A binder for this site on an exotoxin beta-grasp domain-containing protein from Streptococcus pyogenes faced a problem of mixed chemistry. The surface, mostly loops, offered greasy and aromatic side chains to cover, but set them among charges and backbone groups that need polar partners once water is displaced. All structures and outcomes here were computed, and the verdicts on binding describe predicted interface quality, untested by experiment.

The target sequence was: MWHIYIYGGVTNSESNKYYYSLKGNLFIKDEAQTLTLHDIAISTKTVTLQELDYKIRKFLNEKYHIYEFKGKYNFGKVEFSTKDSKSYVFNLFDVELGRTDYDHIFRKYRNNDTIKMEDFSHFDVYLDY

The starting design, an 80-residue minibinder, was: SMDNLKVEIARIEEDTLLVAIRNRDTRRLKGLYEVESMAAAFRLIKEVLEAKSITQVSPNRYVVTLGDGETIPVEVIDLQ

Each step mutated the template, the best design so far, and was judged against it.

The first step, leucine in place of the binder's Arg22 in strand 2, brought no predicted change. A hydrogen bond to the backbone of target Val95 gave way to packing on target Ile105. The binder shifted, gaining some contacts and losing others, in what looked like an even trade. The template stayed.

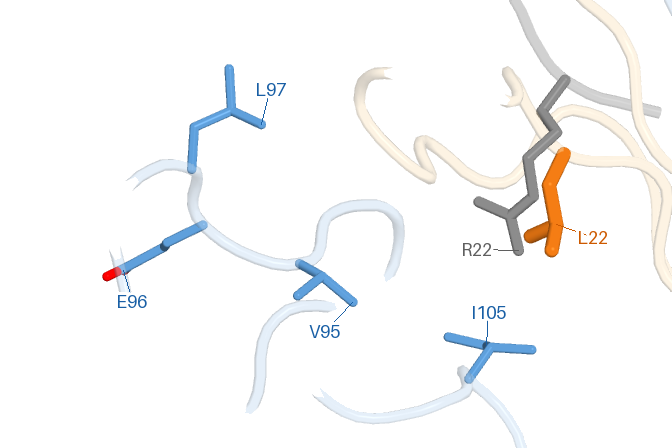
Leucine in place of Arg22 near target Val95 and Ile105, with the old side chain gray, the new one orange and target residues blue. Here and below, any dashes link polar atoms that lie close in one sampled model; the text follows the consensus of the predictions, so the two can differ.

Leucine in place of the binder's loop residue Glu14 gave a predicted loss and was dropped. The glutamate had no steady contact, and leucine only grazed target Asn12. The binder moved, pulling its Ala10 and Leu18 off target Leu97, which new contacts elsewhere apparently failed to offset.

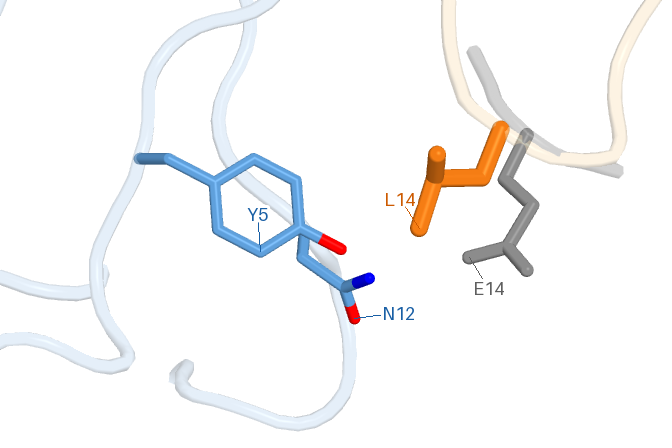
Leucine in place of Glu14 near target Tyr5 and Asn12, with the old binder laid onto the new pose.

Tyrosine in place of the binder's Ile12 (strand 1), with leucine in place of Thr16 and aspartate in place of Leu18 (strand 2), caused a large predicted loss. Ile12 had rested on target Ile6 and Tyr7, and Leu18 on target Leu97, while Thr16 had no steady partner. The rejected variant could not be placed reliably, and no single mutation could be blamed.

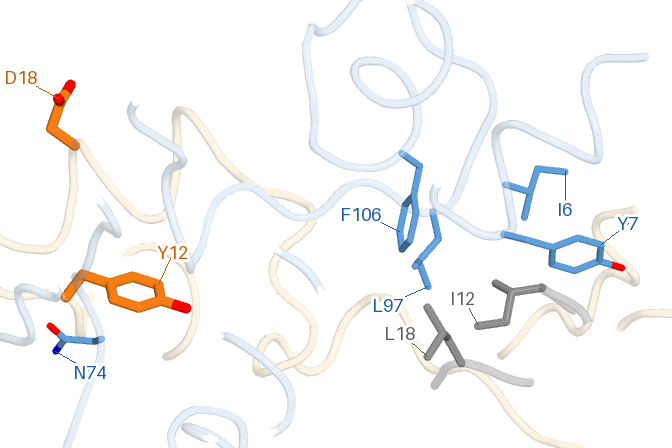
Tyrosine in place of Ile12 and aspartate in place of Leu18, laid onto the earlier pose near target Ile6, Tyr7 and Leu97.

A predicted gain came with methionine in place of Leu49, in the binder's first helix, and this became the template. Both residues lay against target Phe69, though the pose shifted. The flexible methionine may have fitted the ring better, but the contacts alone did not explain the gain.

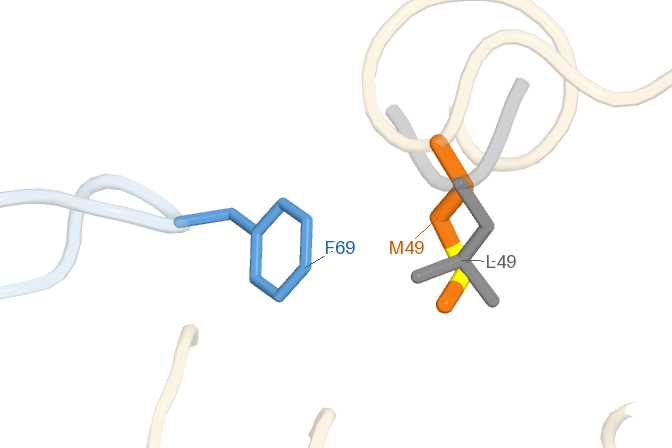
Methionine in place of Leu49 beside target Phe69.

The next step put phenylalanine in place of the binder's Glu8 (strand 1), isoleucine in place of Leu29 (a loop) and phenylalanine in place of Leu32 (strand 3), at a large predicted loss. Glu8 had only brushed target Leu97, but both leucines had packed on target Tyr67, and Leu29 also on target Phe93 and Val95. No trustworthy pose emerged, perhaps because this patch was sensitive to shape. The mutations were discarded.

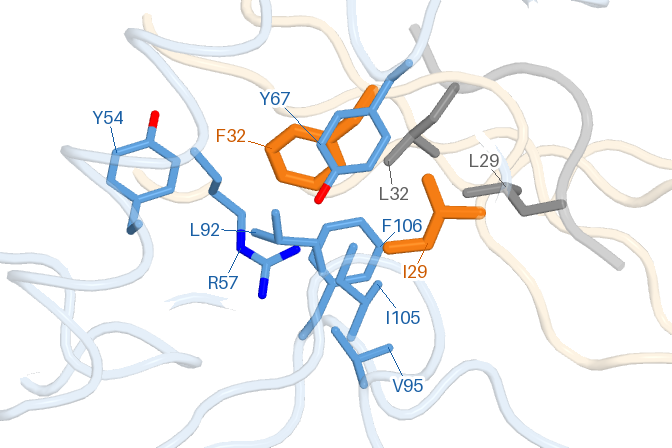
Phenylalanine in place of Leu32 and isoleucine in place of Leu29, near target Tyr67 and Val95.

Aspartate in place of the binder's loop residue Arg27 left the prediction level and the template intact. The salt bridge to target Glu96 vanished without replacement, suggesting that it had contributed little, as is common for charge pairs near water.

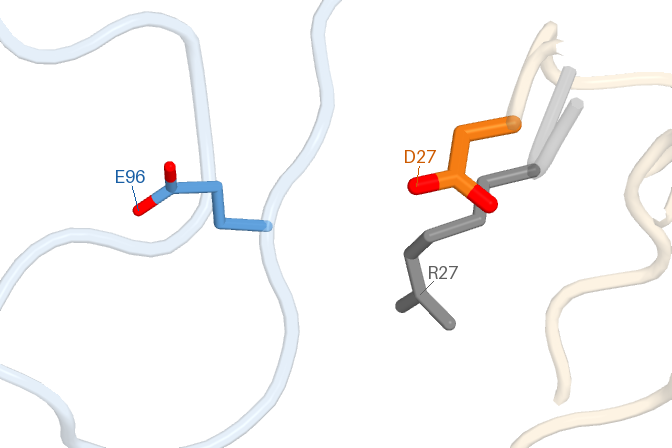
Aspartate in place of Arg27 near target Glu96.

In the same binder loop, glutamine in place of Arg28 produced a predicted gain and was adopted. The neutral amide retained the hydrogen bond to the backbone of target Asn74, and the pose adjusted so that binder Leu32 reached target Val95. That added packing may have been the benefit.

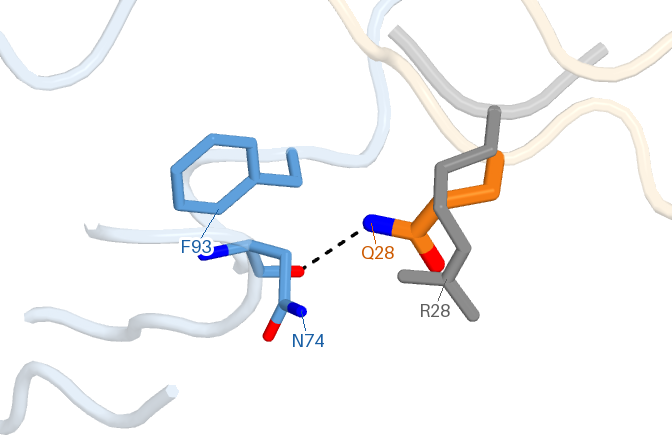
Glutamine in place of Arg28 beside target Asn74 and Phe93.

Aspartate in place of the binder's Leu18, now alone, made no predicted difference and was not retained. Leucine had covered target Leu97 and Ile105, whereas aspartate met only Leu97. This strand 2 position evidently did not require a hydrophobic side chain.

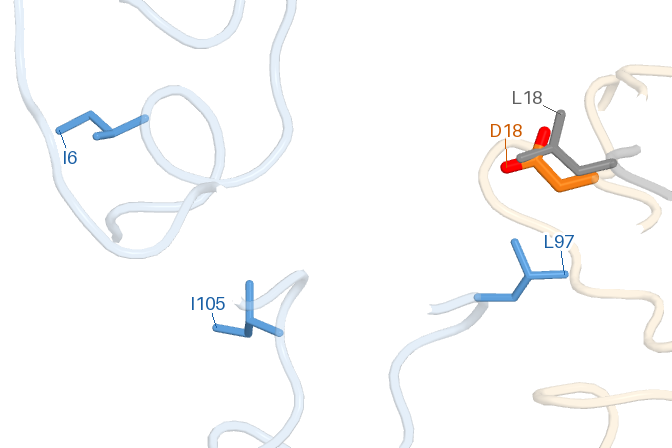
Aspartate in place of Leu18 near target Leu97 and Ile105.

With arginine in place of Glu34, in the binder's strand 3, the prediction held steady, as did the template. Either residue packed on target Trp2, so the contact probably relied on side-chain carbons more than on charge.

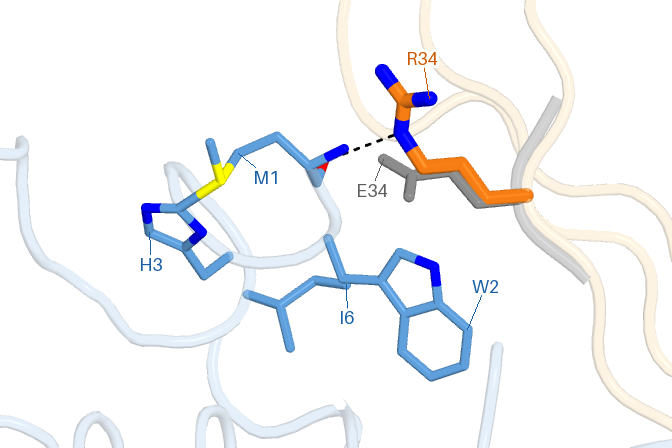
Arginine in place of Glu34 near target Met1, Trp2 and His3.

Leucine in place of the binder's Lys30, on the same strand, yielded neither a predicted gain nor a loss and was set aside. Both leaned on target Phe69, where lysine's hydrocarbon stem seemed to suffice.

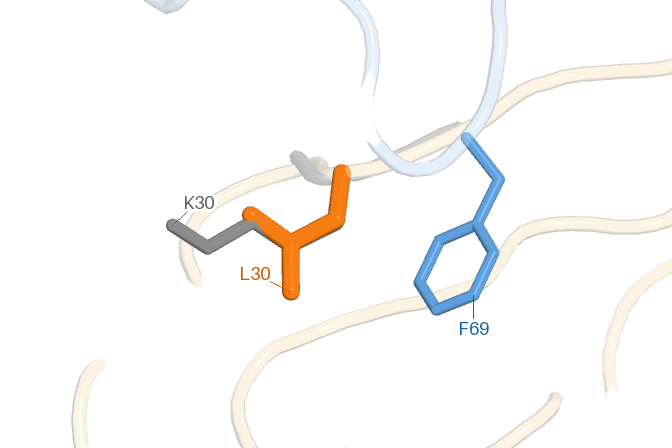
Leucine in place of Lys30 beside target Phe69.

Arginine in place of the binder's Lys6 (strand 1), leucine in place of Thr16 and phenylalanine in place of Ile77 (strand 6) together gave no predicted change. Position 6 still lacked a steady partner, and position 16 made only glancing contacts. Phenylalanine extended the packing from target Leu97 to Gly98, but the template stood.

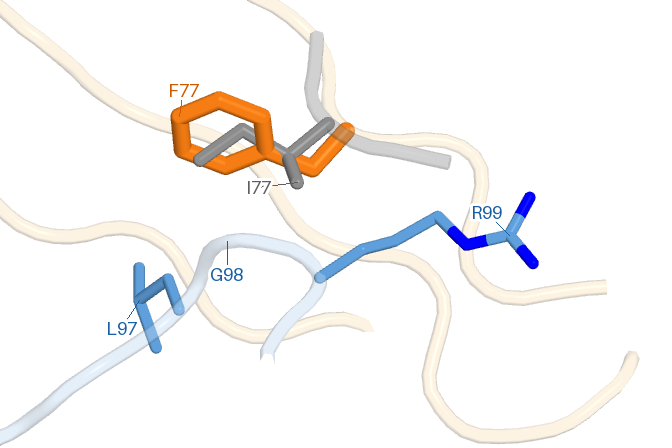
Phenylalanine in place of Ile77 near target Leu97, Gly98 and Arg99.

Valine in place of the binder's Leu29 led to a large predicted loss and was rejected. Leucine had nestled against target Tyr67, Phe93 and Val95, but valine merely skimmed Tyr67, Phe93 and Ile105. The binder shifted, losing its bonds to target Val95 and Glu96. The shorter side chain, branched near the backbone, probably could not fill the site.

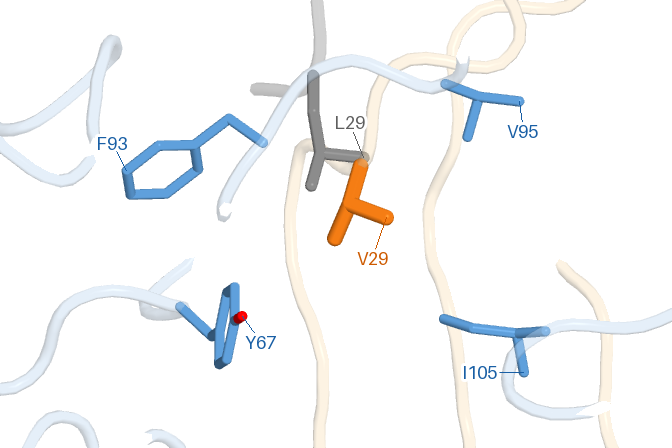
Valine in place of Leu29 among target Tyr67, Phe93, Val95 and Ile105.

Combining tyrosine in place of the binder's Ile12, aspartate in place of Leu18 and phenylalanine in place of Ile77 brought a predicted gain, and all three entered the template. Position 12 left target Ile6 to brush Leu97 and Gly98, both of which binder Phe77 covered. Asp18 lacked leucine's contact with target Ile105 but packed on target Trp2 and Leu97 and hydrogen-bonded to the backbone of His3. Each mutation had appeared before without a gain, so the benefit may have depended on their combination.

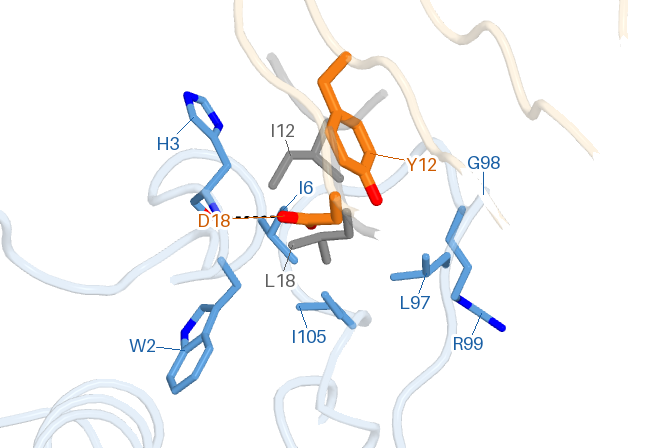
Tyrosine in place of Ile12 and aspartate in place of Leu18, near target Trp2, His3, Leu97 and Gly98.

Arginine in place of the binder's Gln28 incurred a large predicted loss, so glutamine stayed. Arginine kept the bond to target Asn74 and added packing on target Phe93 and a salt bridge to Asp94. Yet the binder moved, and its Asp18 and Ala20 left target Leu97. The local additions seemed to come at the expense of the wider fit.

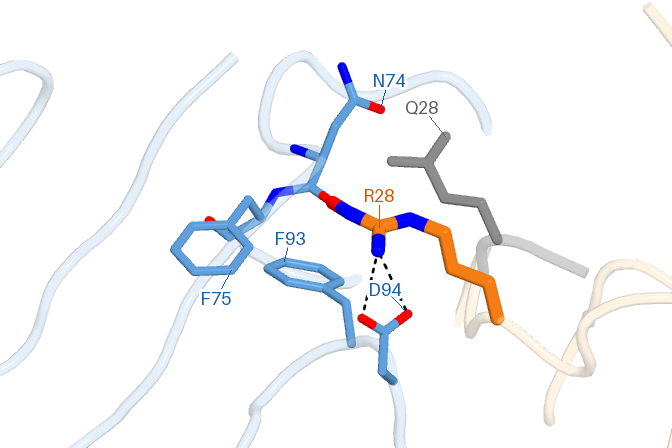
Arginine in place of Gln28 near target Asn74, Phe93 and Asp94.

A predicted loss followed from glutamine in place of the binder's Glu8, which was not kept. A faint touch on target Leu97 disappeared, and a shift parted binder Ala10 from Leu97 and binder Asp18 from target Trp2. Why so peripheral a mutation moved the binder was unclear.

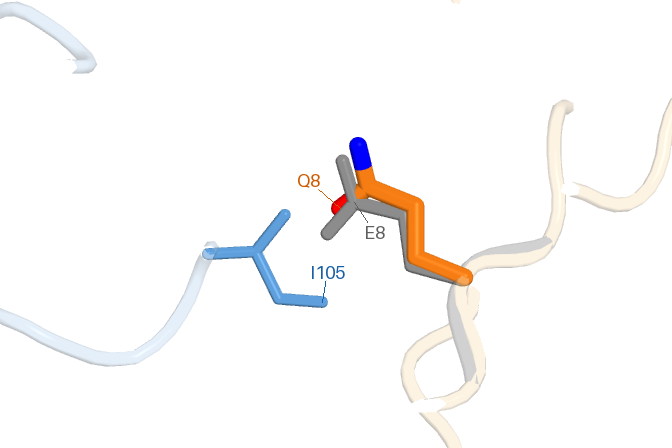
Glutamine in place of Glu8 near target Ile105, with the old binder laid onto the new pose.

Phenylalanine in place of Tyr33, in the binder's strand 3, was predicted to be neutral, and the template remained. Removing the hydroxyl cost hydrogen bonds to target Glu68 and the Phe69 backbone, but the ring still packed on Phe69. A new backbone bond between binder Lys30 and target Lys70 may have compensated.

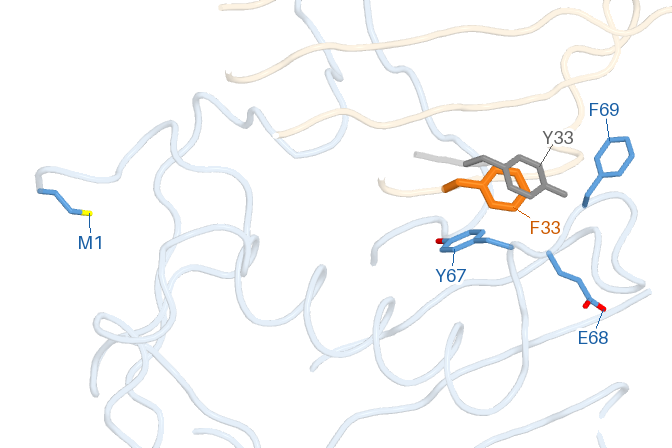
Phenylalanine in place of Tyr33 beside target Glu68 and Phe69.

Alanine in place of the binder's Leu5 (strand 1), serine in place of Leu32 and phenylalanine in place of Tyr33 resulted in a large predicted loss and were discarded. Leu5 had packed on target Phe69, and Leu32 on target Trp2, Tyr67 and Val95. The variant had no dependable pose. Since phenylalanine alone had been tolerated, shrinking one or both leucines was the likelier cause.

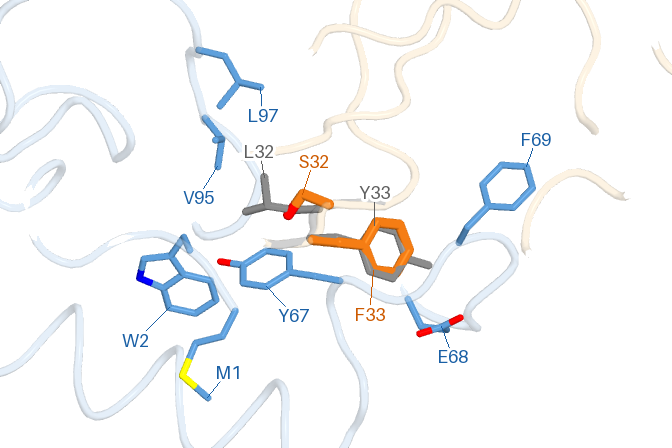
Serine in place of Leu32 and phenylalanine in place of Tyr33, laid onto the earlier pose near target Trp2, Tyr67 and Phe69.

The best design carried Tyr12, Asp18, Gln28, Met49 and Phe77. It showed a large predicted gain over the start, with a confidently modelled interface.

Its sequence was: SMDNLKVEIARYEEDTLDVAIRNRDTRQLKGLYEVESMAAAFRLIKEVMEAKSITQVSPNRYVVTLGDGETIPVEVFDLQ

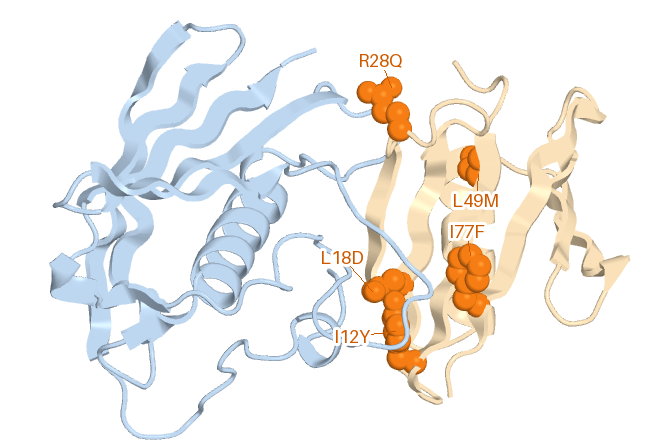
The final complex, with the target pale blue, the binder pale orange and side chains that differ from the start as orange spheres.

Overall, the predictions favored a binder that covered three hydrophobic features of the target. Phe69 was surrounded by the binder's Met2, Leu5, Ile21, Val48, Met49 and an aromatic ring at 33. The patch around Tyr67 and Val95 took leucines at binder positions 29 and 32, with the former the more directly tested. Leu97 was covered by the binder's Ala10, Asp18, Ala20 and Phe77. The favored polar contacts went to the target's backbone, from binder Gln28 and, in the company of Tyr12 and Phe77, from Asp18, while charge at binder positions 27, 30 and 34 mattered little. The predictions argued against valine at 29, arginine at 28, leucine at 14, glutamine at 8, and shrinking Leu5 and Leu32 together. Every loss that still yielded a pose gave up some packing on target Leu97.